# A minibinder for a MerR family DNA-binding protein

A tyrosine sits on a strand of the target, its aromatic ring beside a site otherwise rich in arginines. The target is a MerR family DNA-binding protein from Hyphomicrobiaceae, and the binder is a 68-residue minibinder.

Target sequence: MSKALTIGTLARRMGVQTSAVRFYERQGLIASERLANGYRVYGEDAAQALAFICRAKALGFSLDQIAEILEIRRAGSAPCGCVKDIIERNLADVERKLAELSRLRRELKAIAARPAPSAPVVKVCPMIEAAR

Starting binder: RRFETRQEGFDFAYRELRRMLPRVSGRRIRRAINAARREMKLDSGESLEDYIDDLVYDVYVNLEEELQ

Computed backbone of the complex, before any changes:
Amino acid sequence: MSKALTIGTLARRMGVQTSAVRFYERQGLIASERLANGYRVYGEDAAQALAFICRAKALGFSLDQIAEILEIRRAGSAPCGCVKDIIERNLADVERKLAELSRLRRELKAIAARPAPSAPVVKVCPMIEAAR
Amino acid sequence: RRFETRQEGFDFAYRELRRMLPRVSGRRIRRAINAARREMKLDSGESLEDYIDDLVYDVYVNLEEELQ
């Protein structure tokens, strides 16, 4: 049936260091089990939580947001609305940054298209000071 | 406290794995410990005893699977 994993196997499966697994455990985001011999293992719930943590971090979720989602799921509810709201906010932030970068790209292109002046720079390069 | 230095911890791991896997050669156990040391890093602030226990059990499970 489901097999409990060592910390090494879990970490290898998810592409993280074992120290990251211990960190998430200390933060209460995943839980280990203890075998009768005292060794620490991780079951299906821990593996699913870690997989979610890794995916959510890649999408820009904070640890507080991840903890909130995991709490909702463990309470027996589907956290789809909470996840959707976070994704929509993160998308809006990304769209704002893209617009800022697009503007910066246009400014740098305009500066780079100008002939370089030979005058000495007083405080800031004349090319930069002329830019809008 | 079972040990205070990393080397003492790895010596403990070797002895435990020899006891847990009496049919596996000492050389194979040492190679497995060394591979696990390269893969599993001990960060500052982590318990050396917990790190060694995790390493022992990870090596034990991996070697047992290889024997199947």

Every structure here is a model, and every verdict on binding is a prediction drawn from the modeled interface, with nothing measured. Each candidate is compared with the parent, the best design so far. Substitutions always belong to the binder, and the residues they contact belong to the target.

## Helix 3 and the loop before it

What does Tyr57Trp do in helix 3, where the binder's tyrosine rests against the target's Thr6, Leu35, Tyr39 and Val41? It comes out ahead in the prediction and becomes the parent. Tryptophan keeps these contacts except Val41. Its broader ring may cover the largely nonpolar patch better, though the contacts alone do not explain the gain.

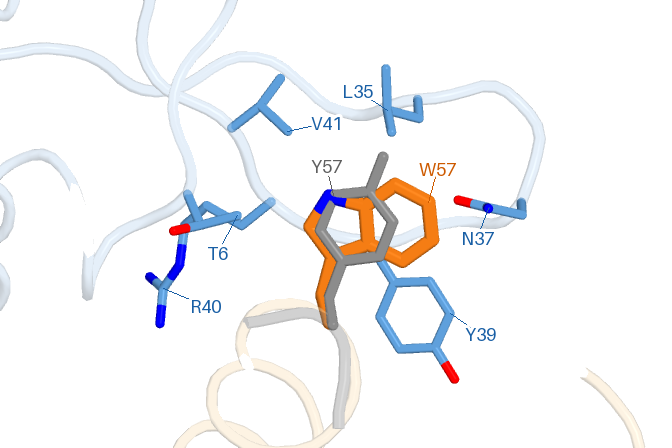
Tyr57Trp near target Thr6, Leu35, Tyr39 and Val41, with the old side chain gray, the new one orange and target residues blue. In every panel, a dashed line is a polar contact in that particular model; the description keeps to bonds found in a majority of the models.

How about Glu46Ser/Asn62Ile, when the loop's Glu46 touches target Ser19 and forms a salt bridge with Arg22, and Asn62 in helix 3 grazes Thr9 and Arg12? The prediction puts this pair ahead, and both are kept. Ser46 only brushes Arg22 and Arg26, and Ile62 brushes Arg12. Binder Asp43 trades its hydrogen bond to Ser19 for a salt bridge with Arg26. The loop may settle better around a small residue, but neither substitution can be credited alone.

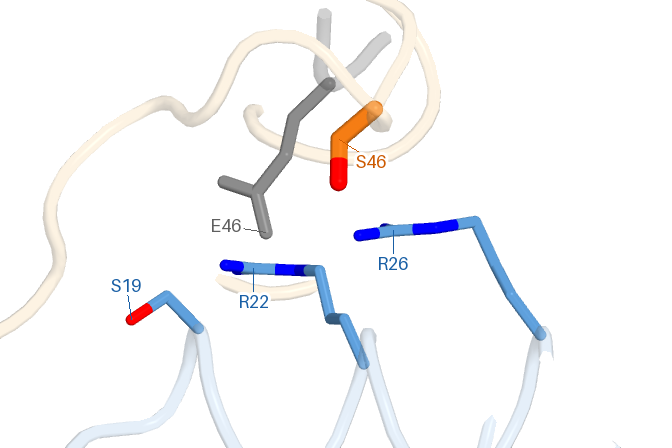
Glu46Ser with target Ser19, Arg22 and Arg26.

What follows from Glu39Tyr/Ser46Asp/Val56Trp? Glu39 in helix 2 pairs with target Arg12, Ser46 lightly meets Arg22 and Arg26, and Val56 in helix 3 leans on target Tyr39. This candidate comes out far behind in the prediction. Asp46 bridges both nearby arginines and Trp56 stays on the target's tyrosine, while the binder's new Tyr39 hydrogen-bonds to Arg12. Losing the charge pair there may be the cost, and new salt bridges elsewhere are evidently no guarantee of a gain.

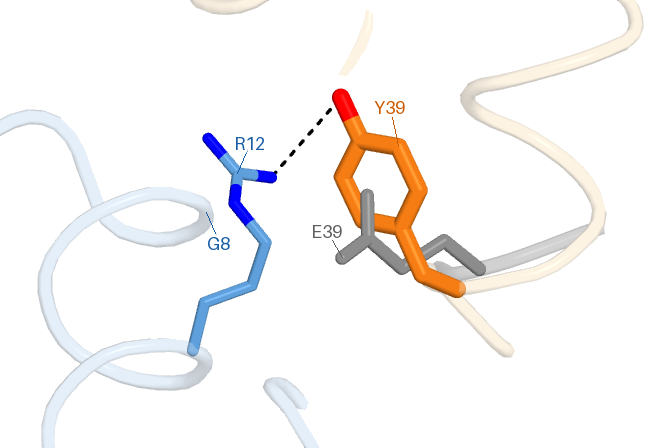
Glu39Tyr with target Gly8 and Arg12.

Where does Ala36Gly/Met40Phe/Gly45Glu lead? Ala36 in helix 2 has no lasting target contact, while in the loop Met40 touches Thr18 and Gly45 hydrogen-bonds to Arg26 through the backbone. The trio comes out ahead in the prediction and is carried forward.

Gly36 remains out of contact, but Phe40 spreads across the target's Gly8, Ala11, Arg12, Gln17 and Thr18. Glu45 adds a salt bridge with Arg26 as Asp43 loses its own. Binder Glu39 and Lys41 gain backbone hydrogen bonds to Gln17, and Ser46 hydrogen-bonds to Arg22. The ring plausibly seats the loop, although the substitutions are not separated here.

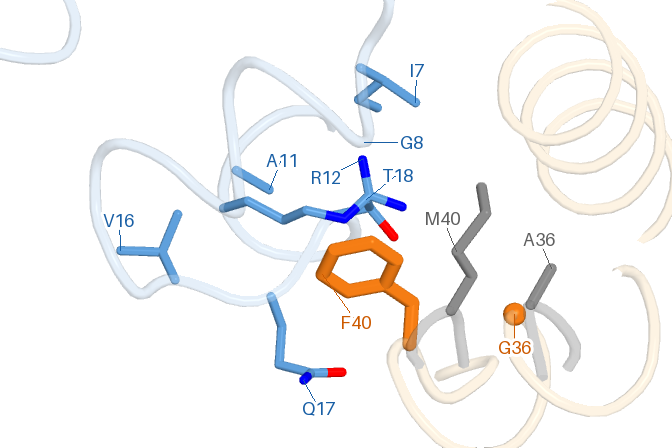
Met40Phe and Ala36Gly with target Gly8, Ala11, Arg12, Gln17 and Thr18.

## Facing the arginines

What happens with Glu39Asp/Ser46Thr/Val56Glu, given that Glu39 holds target Arg12 and Gln17, Ser46 bonds to Arg22, and Val56 lies on target Tyr39? In the prediction it falls far behind, and no reliable bound arrangement emerges. A shorter acid, a branched loop residue or a charge against an aromatic ring could each be responsible.

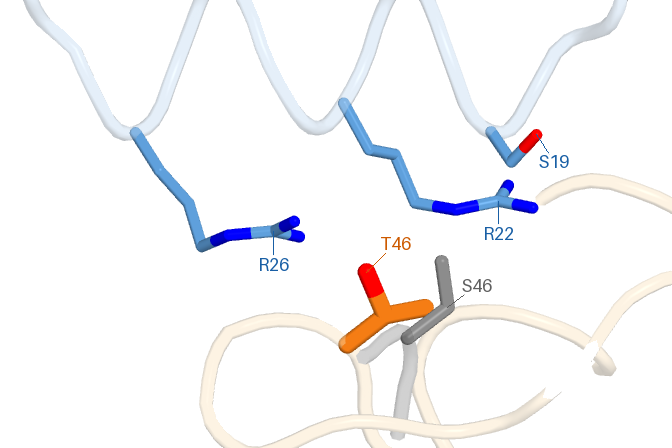
Ser46Thr, laid onto the parent's pose, with target Ser19, Arg22 and Arg26.

And Asp53Asn/Asp54Phe, in helix 3? Asp53 lies against target Tyr39, while Asp54 touches Ile7 and forms salt bridges with Arg22 and Arg40. The pair comes out far behind in the prediction, with no trustworthy placement on the target. Both negative charges disappear, and a bulky ring is probably a poor partner for arginines that had shared a carboxylate.

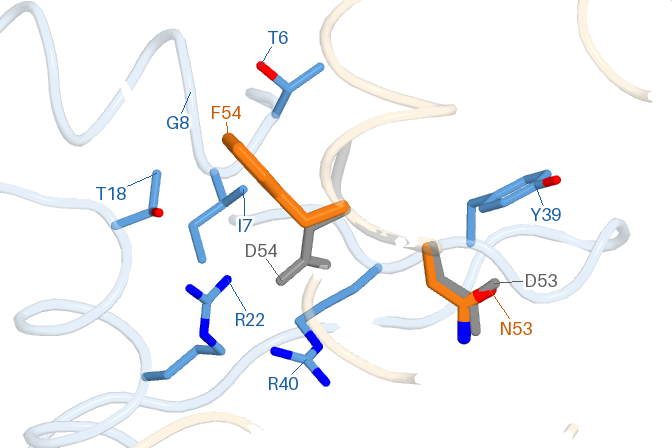
Asp54Phe and Asp53Asn, laid onto the parent's pose, with target Ile7, Arg22, Tyr39 and Arg40.

What of Asp54Pro/Ile62Thr, which replaces that same bridging aspartate and an isoleucine that just reaches target Arg12? The prediction leaves it far behind, and its position on the target is uncertain. Proline cannot pair with the arginines and tends to disrupt a helix, so it is the likelier cause, though Thr62 is not tested separately.

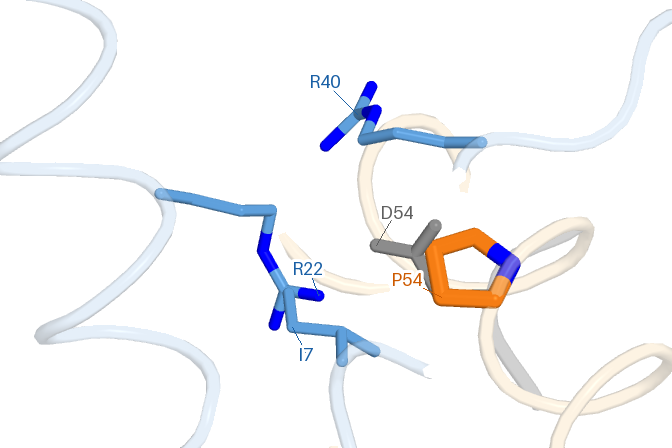
Asp54Pro, laid onto the parent's pose, with target Ile7, Arg22 and Arg40.

## Along helix 3

How does Tyr51Glu/Trp57Tyr fare, when Tyr51 skims target Arg22 and Trp57 covers Thr6, Leu35 and Tyr39? It comes out far behind in the prediction. Glu51 gains a salt bridge with Arg22, Tyr57 regains Val41, and binder Asp43 pairs with Arg26. But Phe40 slides from Ala11 and Arg12 toward Ile7, and Glu39 loses its backbone bond to Gln17. That displacement may outweigh the added charge pairs.

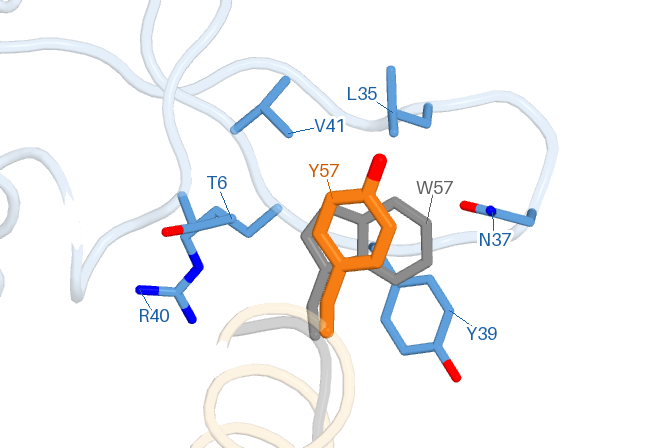
Trp57Tyr with target Thr6, Leu35, Tyr39 and Val41.

What does Trp57Tyr do alone, on that same patch of Thr6, Leu35 and Tyr39? It lands behind the parent in the prediction. Tyrosine again adds Val41, so touching more residues need not mean fitting better, and the larger ring seems preferable. Because this loss is milder than the preceding one, Tyr51Glu probably did harm of its own.

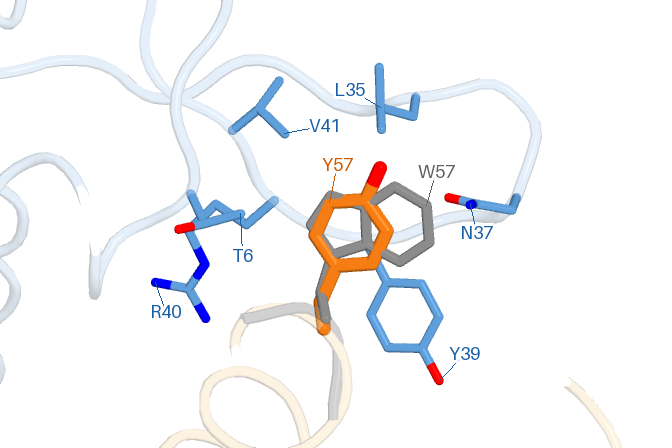
The lone Trp57Tyr substitution with target Thr6, Leu35, Tyr39 and Val41.

What if Asp54Ala is the only change, trimming the side chain that meets target Ile7, Arg22 and Arg40? The candidate comes out far behind in the prediction and has no dependable binding position. Alanine is small and at home in helices, so crowding or helix disruption is an unlikely explanation. The missing carboxylate is the natural inference.

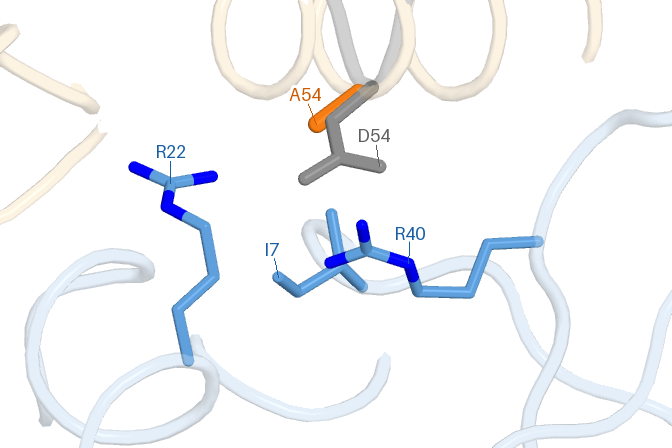
Asp54Ala, laid onto the parent's pose, with target Ile7, Arg22 and Arg40.

## The loop, helix 1 and helix 2

What comes of Ser46Pro, where the loop's serine lies against target Arg22 and hydrogen-bonds to it? The prediction places it far behind. Proline still touches Arg22 but loses the bond. Binder Phe40 again leaves Ala11 and Arg12 for Ile7, and Glu39 releases Gln17. A constrained backbone may reshape the loop well beyond the substituted position.

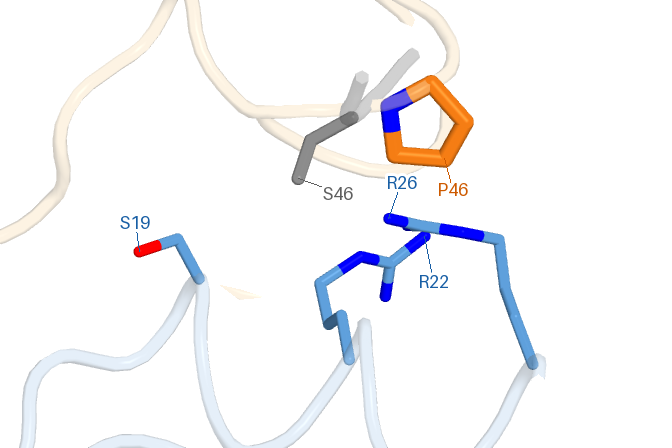
Ser46Pro with target Ser19, Arg22 and Arg26.

How much does Glu16Val matter, at a helix 1 position that only grazes target Tyr39? It comes out far behind in the prediction, without a convincing bound pose. So faint a contact does not explain this. The glutamate may support the binder's own fold or its attraction to a positively charged surface.

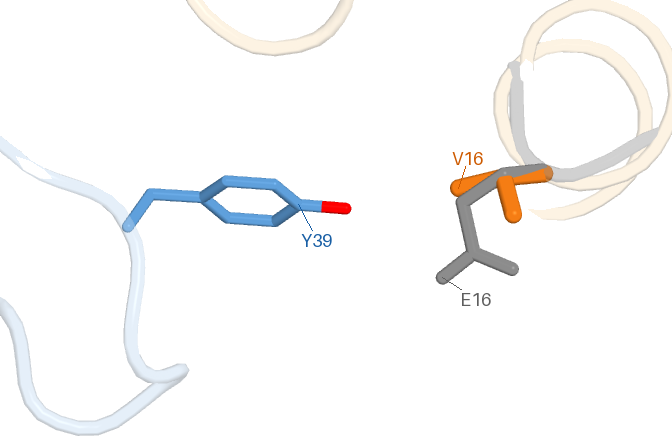
Glu16Val, laid onto the parent's pose, with target Tyr39.

What about Asp43Tyr, at a loop position that rests on target Ser19? This one also ends far behind in the prediction. Tyrosine keeps the Ser19 contact, and binder Asp50 gains a salt bridge with Arg22. Yet Phe40 makes the same shift toward Ile7, and Glu39 loses Gln17. The loop may need the aspartate's small size or charge to hold its shape.

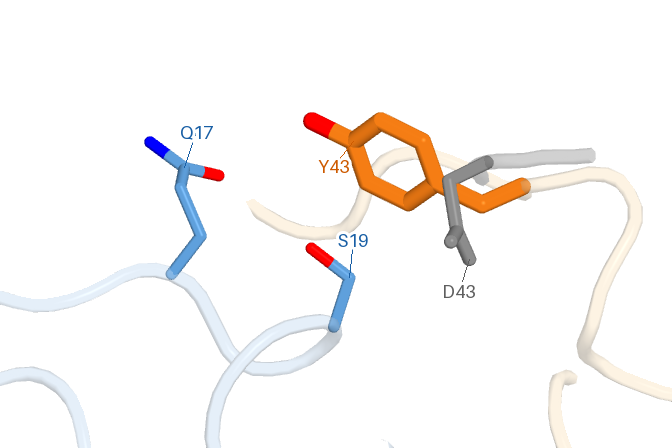
Asp43Tyr with target Gln17 and Ser19.

What is the effect of Glu39Trp/Phe40Tyr/Asp54Thr? Glu39 holds target Arg12 and Gln17, Phe40 covers the surface around Ala11, and Asp54 bridges Arg22 and Arg40. The candidate comes out far behind in the prediction, and the model cannot place it with confidence. Losing the acid at binder position 54 could suffice, as the alanine suggests, so little is learned about the new rings.

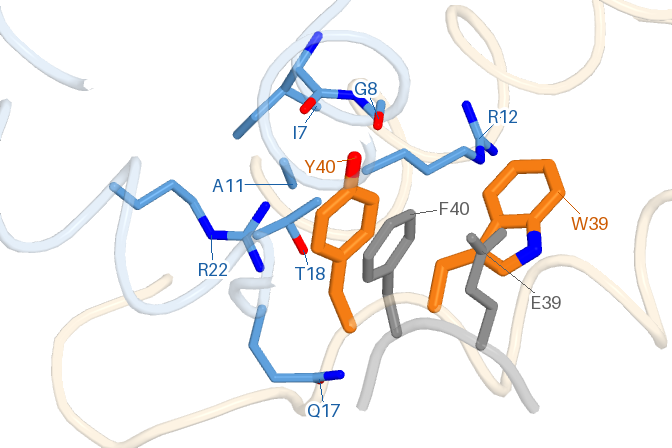
Phe40Tyr and Glu39Trp, laid onto the parent's pose, with target Gly8, Ala11, Arg12, Gln17 and Thr18.

Where does Met20Arg/Lys41Asn stand, given that Met20 in helix 1 brushes target Tyr39 and the loop's Lys41 makes a backbone hydrogen bond to Gln17? It stands far behind in the prediction. The binder's Arg20 only skims Asn37 and Tyr39, and Asn41 rests on Ser19 in place of bonding to Gln17. Glu39 also loses Gln17, and Phe40 slips off Ala11 and Arg12. The loop appears unseated, though either substitution could be responsible.

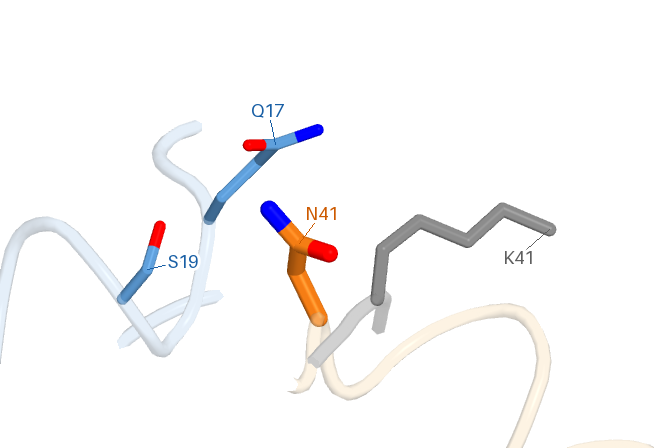
Lys41Asn with target Gln17 and Ser19.

What does Glu39Arg do, reversing the charge of the residue that pairs with target Arg12 and bonds to Gln17? It comes out far behind in the prediction. Two positive side chains now lie close together, and binder Phe40 loses Gly8, Ala11 and Arg12. Repulsion in place of attraction is the likely cause, and Glu45's new contacts with Ser19 and Phe23 do not make up for it.

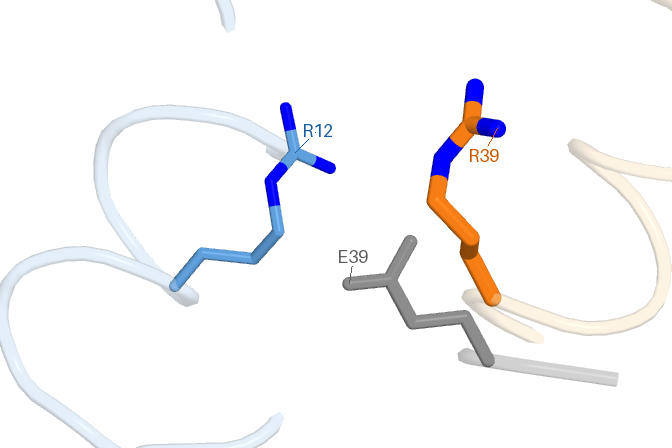
Glu39Arg with target Arg12.

## The loop and its neighbors

How does Glu45Gly/Trp57Tyr compare, when Glu45 holds target Arg26 by both salt bridge and backbone bond, and Trp57 lies on Thr6, Leu35 and Tyr39? The prediction puts it behind. Glycine keeps only the backbone bond, Tyr57 adds Val41, and binder Asp43 now hydrogen-bonds to Ser19. Trp57Tyr alone gives a broadly similar setback, so the Glu45 salt bridge may be a modest contributor.

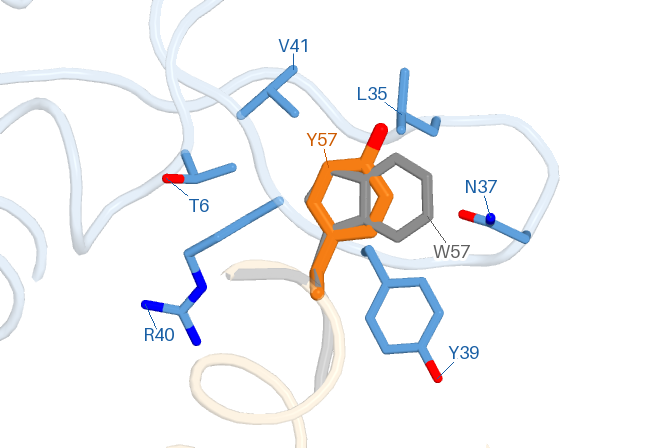
Trp57Tyr, from the paired substitution, with target Thr6, Leu35, Tyr39 and Val41.

What happens under Phe40Leu, which puts a branched nonpolar side chain where the ring covers target Gly8, Ala11, Arg12, Gln17 and Thr18? It comes out far behind in the prediction. Leucine reaches only Thr18, as the original methionine did. The backbone bonds from Glu39 and Lys41 to Gln17 vanish, as does the bond from Ser46 to Arg22. This lone substitution suggests that the broad, flat ring supports the surrounding polar contacts.

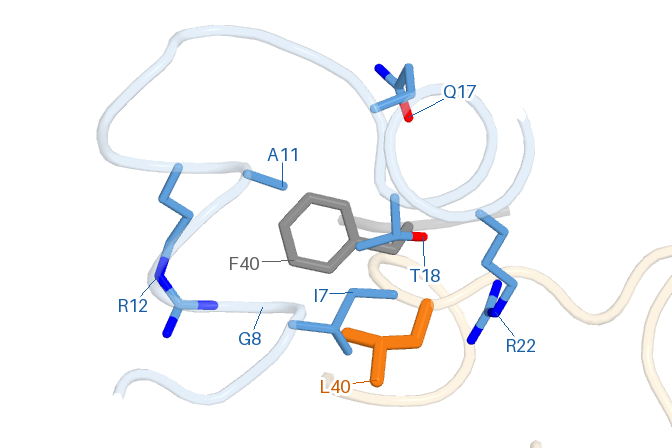
Phe40Leu with target Gly8, Ala11, Arg12, Gln17 and Thr18.

And what of Glu39Asp/Asp43Glu/Glu45Asp, which keeps every charge but changes side-chain lengths at residues meeting target Arg12, Ser19 and Arg26, respectively? In the prediction it trails far behind. Asp39 and Glu43 make no persistent contact, Asp45 hardly reaches Arg26, and Phe40 loses Ala11, Arg12 and Gln17. Reach seems to matter along with charge, though the blame cannot be divided.

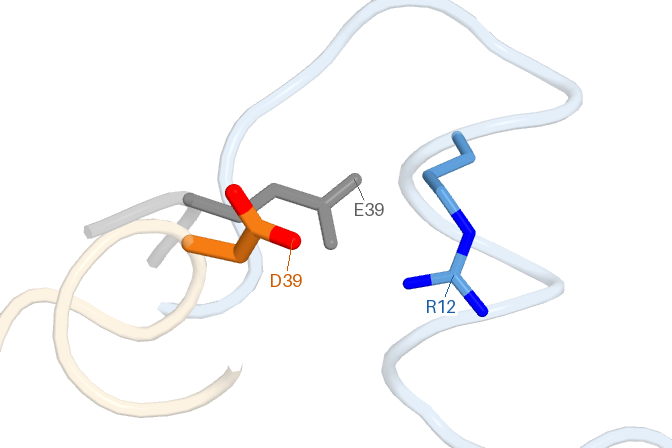
Glu39Asp with target Arg12.

## What this target wants

The best design is the Ala36Gly/Met40Phe/Gly45Glu candidate, which also inherits Tyr57Trp and Glu46Ser/Asn62Ile. It comes out far ahead of the starting binder in the prediction, with a confidently modeled interface.

Final binder: RRFETRQEGFDFAYRELRRMLPRVSGRRIRRAINAGRREFKLDSESSLEDYIDDLVWDVYVILEEELQ

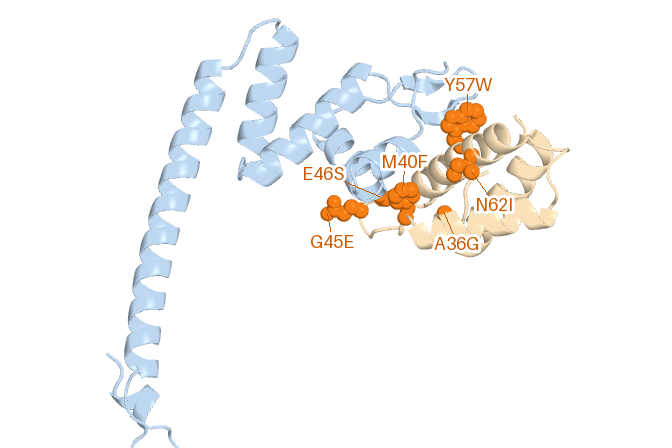
The whole final complex, with the target pale blue, the binder pale orange and side chains that differ from the start as orange spheres.

The predictions favor acids placed precisely against the target's arginines. Binder Asp54 bridges Arg22 and Arg40, and every candidate that replaces it loses a reliable pose. Glu39 pairs with Arg12, where a glutamate's charge and length both seem useful. Asp50, Asp58 and Glu45 add salt bridges to Arg40, Arg12 and Arg26, respectively, although none is tested alone.

They also favor two aromatic side chains on the binder: phenylalanine at 40, on the surface around target Ala11, and tryptophan at 57, over target Thr6, Leu35 and Tyr39. Between them, the loop does best with Lys41 bonding to Gln17, a compact Asp43 on Ser19 and a small, polar Ser46 at Arg22.

The predictions argue against a positive charge facing target Arg12, leucine at binder position 40, tyrosine at 43, proline at 46 and valine at the seemingly peripheral 16. They also caution against chasing extra salt bridges, which repeatedly bring no net gain when Phe40 is displaced from its seat.